Changing a minibinder against a RadC-like JAB domain protein

The target was the RadC-like JAB domain-containing protein from Ferrithrix thermotolerans.

Target sequence: MVPNSLTRIRTFFRPRKEPASHPEALQERHLTLPRRIDDPASAASTARALLLNRREDVTLVLCMDDRHRFVGHAVVAVGWVQASRLSARPVVMGATACQATGCVLVRYGRYRALHATEAEVAFRAIADAAARHGLAVVDHLVMVPSGEGSAFLGM

Starting binder: MSKRERRILKQFKKLFKDEPYELERDGNRRKFKFRFDDGQYMEITVYYDEDGNYKYVEAEFKDEEQ

Predicted complex (target, then binder):
């Protein structure tokens, strides 16, 4: 059965309250990433933290296990890449390195015209190829650097 | 080499027939490099906490090595 991509986010993610900032978070001087990716906000927050110091456009996968725990990430392209030219190979290889069963594909960069049909076709091609390797590519987010939340590939 | 590192390497070798290429050890992290036929490569970094337990993996796919 082919999943309906337009409803996938609501069935995969649940709303989650963001914690307030705490001084203790600075005590260890290490990046604290969320343990789970449960909703678009946590996915976007994780991606933003991972890309904080990047100045170029990046295509990223956020990797999860079968309990939606964040287990790693992979930078699969640096520089702007048209959606139609994205490849499943680095997605699968990155997720395999993380021993993930699922991932979220994130395109992060300066404003880009969203070509919804082209992006959806590319997302589906990647998801189909990944499924042959036991990897669920559950969603596709488009994010911009200027502090916006996650953007979904929608209508 | 940790059990998780062996698993990662075994999966890569099984899936892509590639050998690890260069290891880096720096504090609580280990880095692996997988070079492909087309000049592209993947750097994989495994992070551990202070107790030596697995924390998470970072991977980056790159075009050419200089």
């Amino acid at each position: 059965m082919v999943p309906n991509s337009l409803t996938r986010i609501r069935t995969f993610f649940r709303p989650r309250k963001e914690p307030a900032s705490h001084p203790e978070a600075l005590q260890e001087r290490h990046l604290t990433l969320p343990r789970r990716i449960d909703d678009p906000a946590s996915a976007a927050s994780t991606a933003r933290a991972l890309l904080l110091n990047r100045r170029e456009d990046v295509t990223l996968v956020l990797c999860m296990d079968d309990r939606h725990r964040f287990v790693g990430h992979a930078v699969v392209a640096v520089g702007w890449v048209q959606a139609s030219r994205l490849s499943a190979r680095p997605v699968v290889m990155g997720a395999t390195a993380c021993q993930a069963t699922g991932c979220v594909l994130v395109r992060y960069g300066r404003y880009r015209a969203l070509h919804a049909t082209e992006a959806e076709v590319a997302f589906r091609a990647i998801a189909d190829a990944a499924a042959r390797h036991g990897l669920a590519v559950v969603d596709h987010l488009v994010m911009v650097p200027s502090g916006e939340g996650s953007a979904f590939l929608g209508m | 080499m940790s059990k998780r590192e062996r698993r990662i390497l075994k999966q890569f070798k099984k899936l892509f027939k590639d050998e690890p290429y260069e290891l880096e050890r720096d504090g609580n992290r280990r880095k692996f490099k997988f070079r492909f036929d087309d000049g592209q490569y993947m750097e994989i970094t495994v992070y551990y906490d202070e107790d030596g337990n697995y924390k998470y993996v970072e991977a980056e796919f790159k075009d050419e090595e200089q």

All the structures and binding effects here were predicted by computer, not measured in a laboratory.

We began with Met42Leu, in the binder's third strand, where methionine lay against Met93 and Gly94 of a target helix. Predicted binding was unchanged, and the starting design remained the baseline. Leucine touched only Met93, which suggests that the Gly94 contact mattered little.

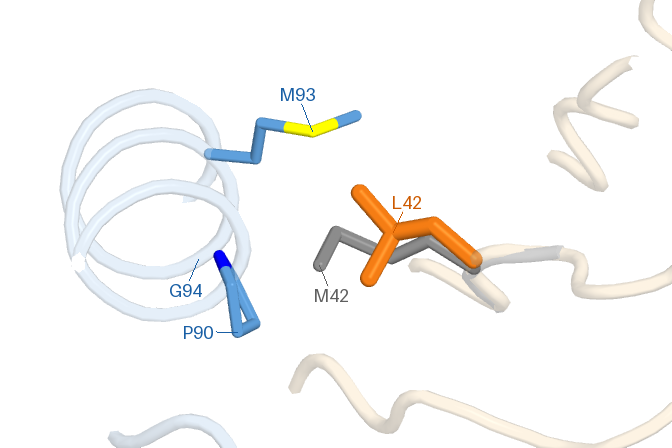
Met42Leu beside target Pro90, Met93 and Gly94, with the old side chain gray, the new one orange and target residues blue. These views use one predicted model apiece and draw its polar contacts as dashes; the text goes by what most predictions agree on, which may be fewer bonds.

Next came Arg7Leu, in the binder's first helix. The arginine rested on target Gln99 and hydrogen-bonded to it. Computed binding held level, so the baseline stayed. Leucine kept the packing, and binder Arg4 now leaned on Gln99 too, so the lost hydrogen bond seemed dispensable.

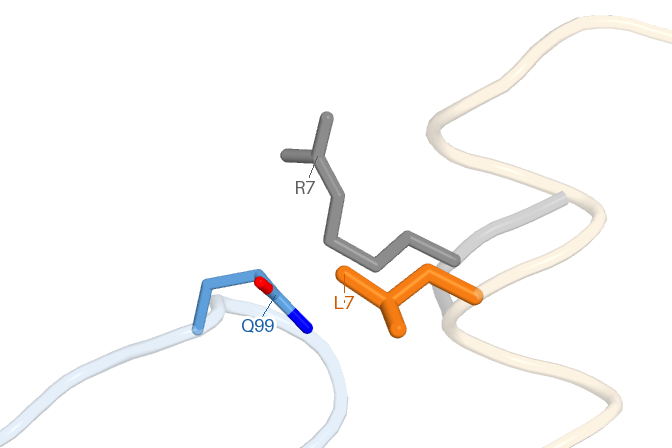
Arg7Leu beside target Gln99.

Asp38Gln altered a binder loop residue that formed a salt bridge with target Arg89. Computed binding went up, and this design became the baseline. Glutamine made no lasting contact, and the binder shifted on the target. Exposed salt bridges compete with water, and releasing this one may have allowed a better overall fit.

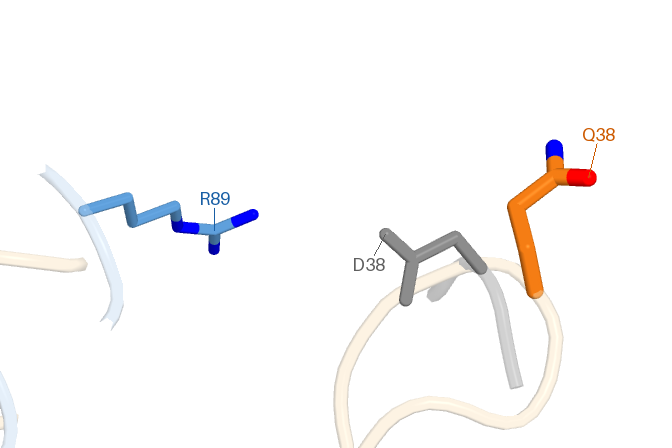
Asp38Gln with target Arg89.

Back in the first helix, Gln11Asn shortened a side chain that only grazed target Thr96 and Gln99. Predicted binding was reduced. Asparagine packed against Thr96, and binder Arg4 and Arg7 gained hydrogen bonds to Gln99, so the contacts did not explain the loss. Asparagine's poorer fit to helices may have contributed.

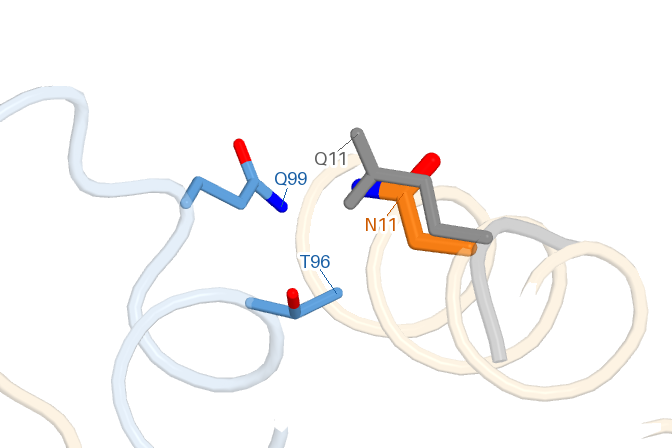
Gln11Asn near target Thr96 and Gln99.

Tyr41Lys changed a third-strand residue that had no regular contact with the target. Predicted binding was improved, making this the new baseline. Lysine also stayed clear, but binder Phe16 gained contact with target Thr96, and binder Phe61 with target Met93. The benefit was probably indirect, through how those rings settled.

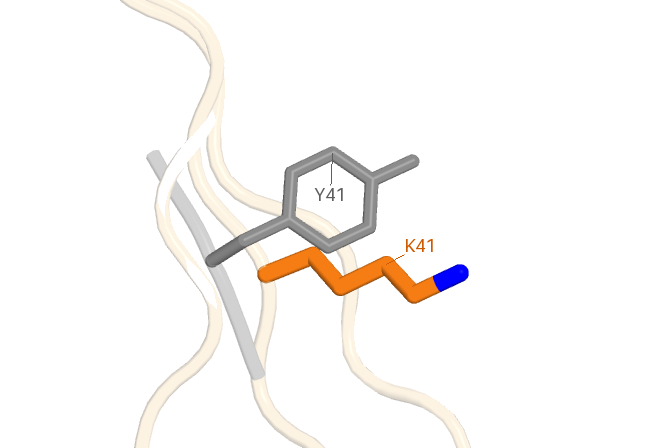
Tyr41Lys, with no target residue close enough to draw.

The next design combined Arg7Ile, Phe16Glu and Glu60Leu. Arg7 hydrogen-bonded to target Gln99, and Phe16, in the same helix, covered target Val92, Met93 and Thr96. Glu60, in the fourth strand, touched target Val75 and formed a salt bridge with target Arg54. Computed binding went down. Ile7 hardly reached Gln99 and Glu16 lost touch with the target, while Leu60 packed against target Glu24, Ala25 and Val75. Losing the aromatic ring was a plausible cause, but this design could not separate the changes.

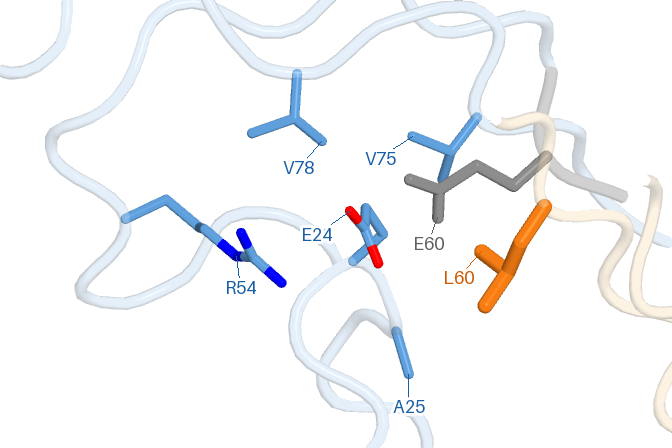
Glu60Leu among target Glu24, Ala25, Arg54, Val75 and Val78.

Arg4Ser, Arg7Leu and Glu58Arg also came together. Both first-helix arginines hydrogen-bonded to target Gln99, and Glu58, in the fourth strand, lay against target His73. Predicted binding was greatly reduced. Ser4 made no stable contact, Leu7 still touched Gln99, and Arg58 still touched His73. Since Arg7Leu had been harmless on an earlier baseline, suspicion fell on losing both arginines at once or on reversing the charge at position 58.

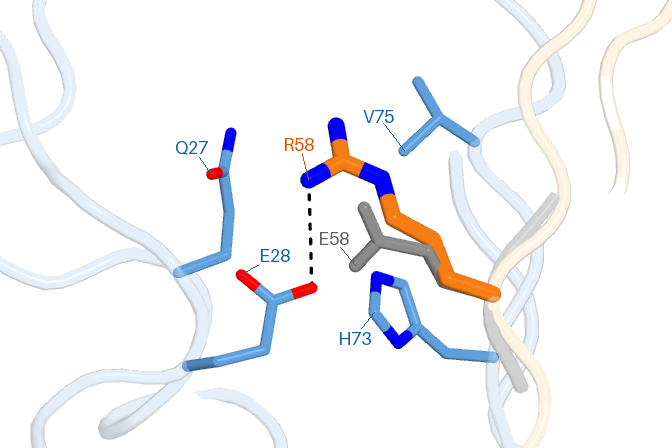
Glu58Arg near target Gln27, Glu28, His73 and Val75.

Lys3Leu, near the start of the first helix, replaced a residue with no consistent target contact. Predicted binding was unchanged, and we kept the baseline. Leucine found no partner either, as expected for a position outside the interface.

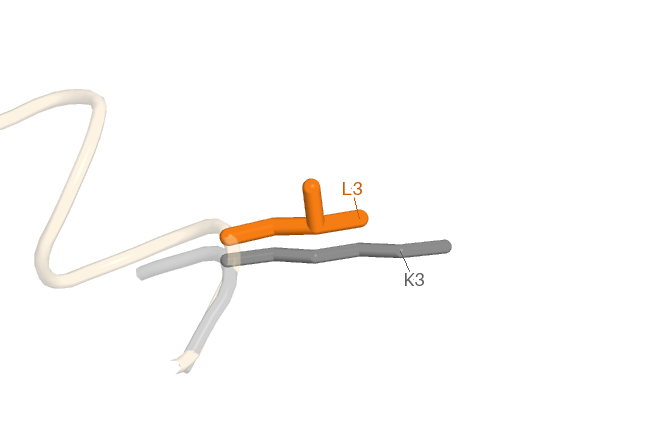
Lys3Leu, with no target residue within drawing range.

Further along that helix, Ile8Phe enlarged a side chain that sat on target Ala97. Computed binding went down. The ring still met Ala97, but binder Phe12 lost that contact, binder Arg7 stopped packing on target Gln99, and binder Phe61 left target Met93. New contacts elsewhere, including a salt bridge from binder Glu19 to target Arg89, did not compensate. The extra bulk probably disturbed its neighbors.

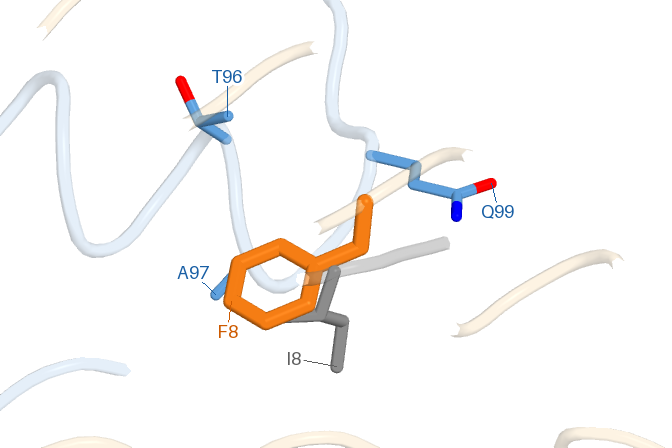
Ile8Phe against target Thr96, Ala97 and Gln99.

Then we came to Ala59Arg, in the fourth strand. The alanine's backbone hydrogen-bonded to His73 and Val75 of a target strand, and its methyl group touched target Ala74. Computed binding went down sharply. The variant could not be placed on the target with confidence, so its contacts were unknown. Most likely a long, charged side chain had no room where the strands paired.

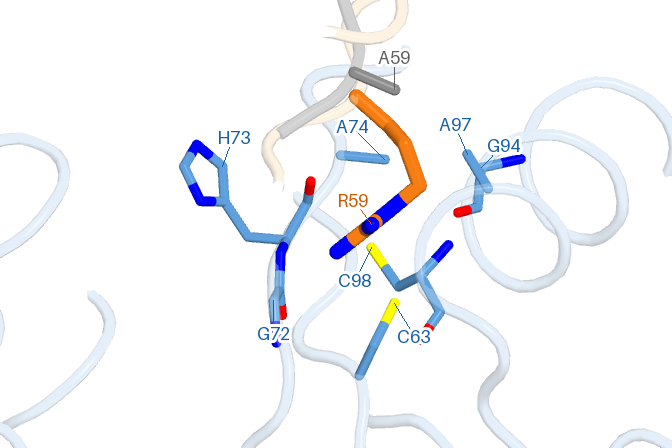
Ala59Arg, laid onto the earlier design's pose, among target Cys63, Gly72, His73, Ala74, Gly94, Ala97 and Cys98.

Leu15Tyr changed a first-helix residue that just brushed target Thr96. Predicted binding was reduced by a large margin. Tyrosine only skimmed target Val92 and His133, while neighboring binder Phe16 lost its hold on Val92 and Thr96. The larger ring apparently unsettled useful packing and offered little in return.

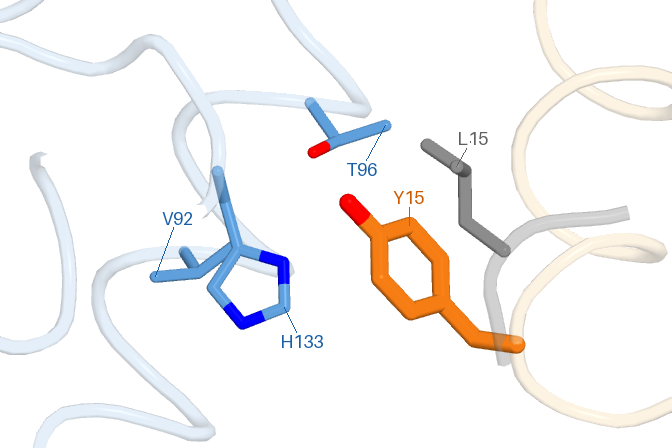
Leu15Tyr near target Val92, Thr96 and His133.

One helical turn earlier, Phe12Ile replaced a ring that spanned target Met93, Thr96 and Ala97. Computed binding went a long way down. Isoleucine did not reach Ala97, and binder Phe16 moved from target Val92 and Thr96 to Arg89, although binder Leu15 gained contact with Thr96. A smaller, branched side chain probably could not cover this patch or support its neighbor.

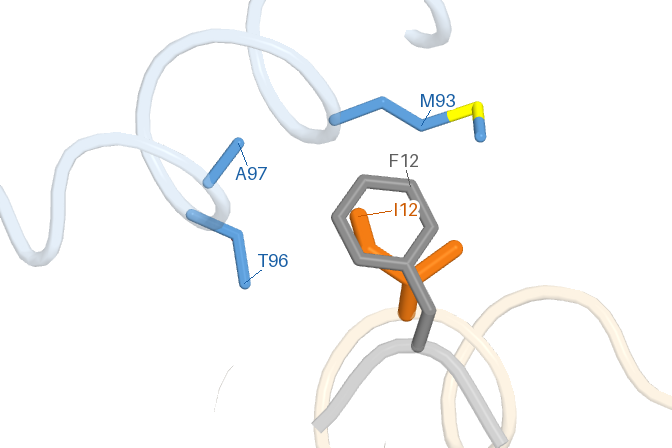
Phe12Ile against target Met93, Thr96 and Ala97.

We then saw Glu60Leu on its own, removing the glutamate that paired with target Arg54 and touched target Val75. Predicted binding was improved, and this became the baseline. Leucine kept the Val75 contact and the pose shifted, with binder Tyr56 meeting target Leu33 and binder Glu58 hydrogen-bonding to target His73. A nonpolar side chain seemed to suit the valine better. The earlier loss in combination thus pointed to Arg7Ile or Phe16Glu.

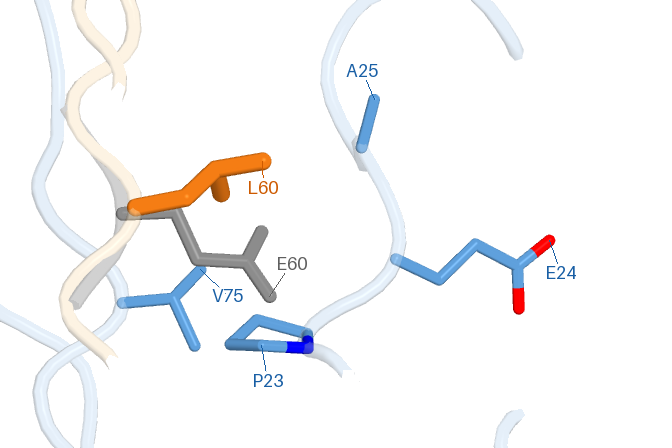
Glu60Leu, with the old binder laid onto the new pose, near target Pro23, Glu24, Ala25 and Val75.

Another design joined Phe12Leu, Met42Leu and Asp49Glu. Phe12 covered target Met93, Thr96 and Ala97, Met42 touched Met93, and Asp49 sat in a loop without a regular target partner. Predicted binding was greatly reduced. In a shifted pose, Leu12 held only Thr96, Leu42 scarcely met Met93, and Glu49 stayed free. Binder Phe16 also left Thr96. Thinner packing around Met93 may have been responsible, though no single change could be blamed.

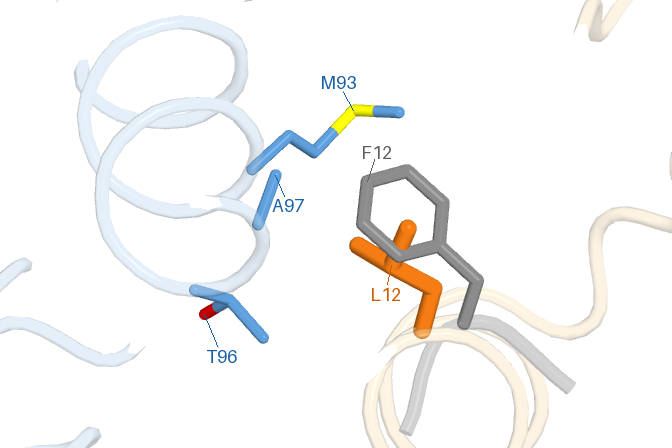
Phe12Leu with target Met93, Thr96 and Ala97.

Phe16Glu was then made alone, replacing the ring over target Val92, Met93 and Thr96. Computed binding went down. Glutamate made no lasting contact, the binder moved, and its Arg4 lost the hydrogen bond to target Gln99. A charged group was presumably a poor match for this largely nonpolar surface, which could also account for the earlier loss with Arg7Ile and Glu60Leu.

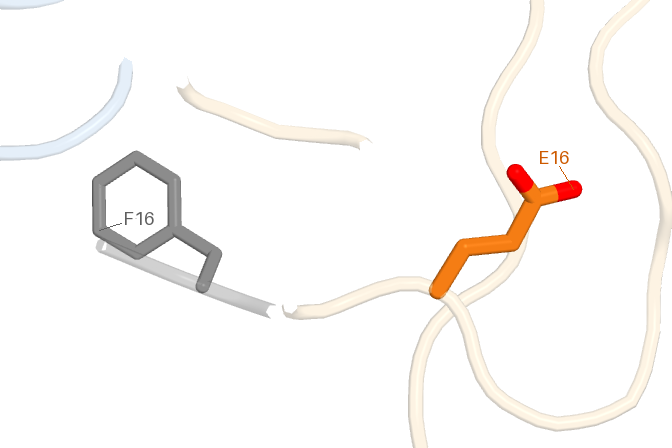
Phe16Glu, with the old binder laid onto the new pose and no target residue near enough to draw.

Phe12Leu by itself again removed the ring on target Met93, Thr96 and Ala97. Predicted binding was reduced, though less than in combination. The pose shifted, leucine kept Thr96 and Ala97 but lost Met93, and binder Phe16 came off target Val92 and Thr96. Isoleucine and leucine had both cost Phe16 those contacts, suggesting that the two rings worked as a pair.

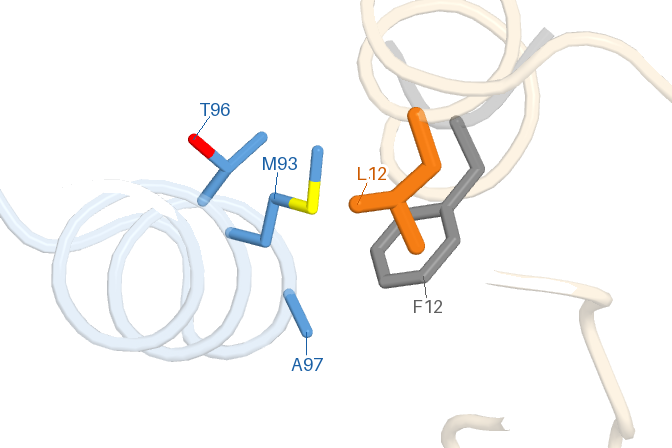
Phe12Leu alone, beside target Met93, Thr96 and Ala97.

Leu23Tyr, Arg25Val and Phe61Trp arrived together. Leu23 and Arg25, in the binder's first strand, had no stable target contacts. Phe61, in the fourth, packed against target Val76 and Pro90 and made a backbone hydrogen bond to target Val75. Computed binding went up, giving a new baseline. Trp61 kept those contacts and added target Arg89.

With the pose shifted, the first strand also engaged a loop near the target's N-terminus. Tyr23 touched target Thr11 and paired with the backbone of target Phe12, while Val25 met target Phe13. Binder Pro20 reached target Ile9 and binder Glu24 formed a salt bridge with target Arg14, although binder Arg4 lost its bond to target Gln99. The broader interface probably helped, but the credit could not be divided among the changes.

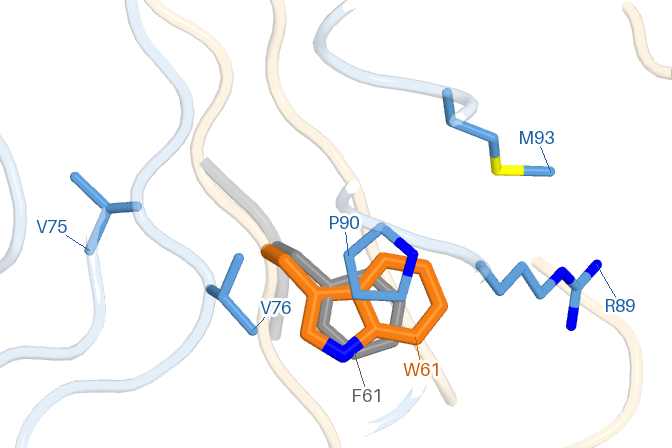
Phe61Trp, with the old binder laid onto the new pose, among target Val75, Val76, Arg89, Pro90 and Met93.

That design was the best overall, carrying Leu23Tyr, Arg25Val, Asp38Gln, Tyr41Lys, Glu60Leu and Phe61Trp. Its predicted binding was greatly improved over the start, and its interface was modelled with confidence.

Final binder: MSKRERRILKQFKKLFKDEPYEYEVDGNRRKFKFRFDQGQKMEITVYYDEDGNYKYVEALWKDEEQ

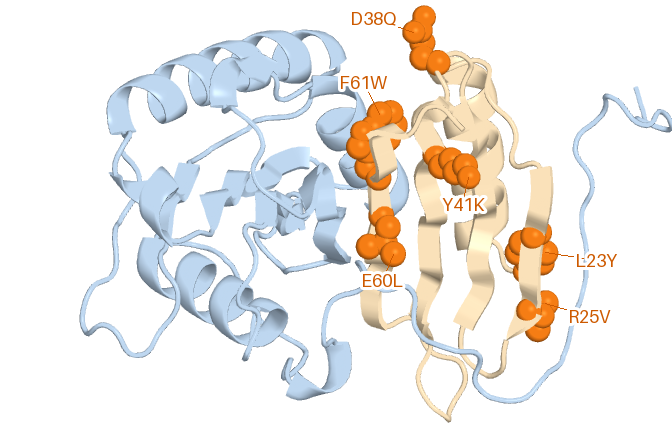
The whole final complex, with the target pale blue, the binder pale orange and side chains that differ from the start as orange spheres.

So what did this target want? The predictions favored a binder strand whose residues 57, 59 and 61 paired with the backbone of target Val71, His73 and Val75, with a small alanine at 59, leucine at 60 and an aromatic ring at 61. Against the target helix from Val92 to Ala97, they favored phenylalanines at binder positions 12 and 16, flanked by Ile8, Gln11 and Leu15. Tyr23 and Val25, as a group with Trp61, extended the interface to the target's N-terminal loop, and Lys41 seemed to help indirectly.

The predictions argued against bulkier rings at binder positions 8 and 15, smaller aliphatic residues at 12, glutamate at 16 and arginine at 59. Positions 3, 7 and 42 each tolerated leucine alone, and computed binding went up when the salt bridges from positions 38 and 60 were given up. Close nonpolar packing around the paired strands appeared to matter more than those charge pairs.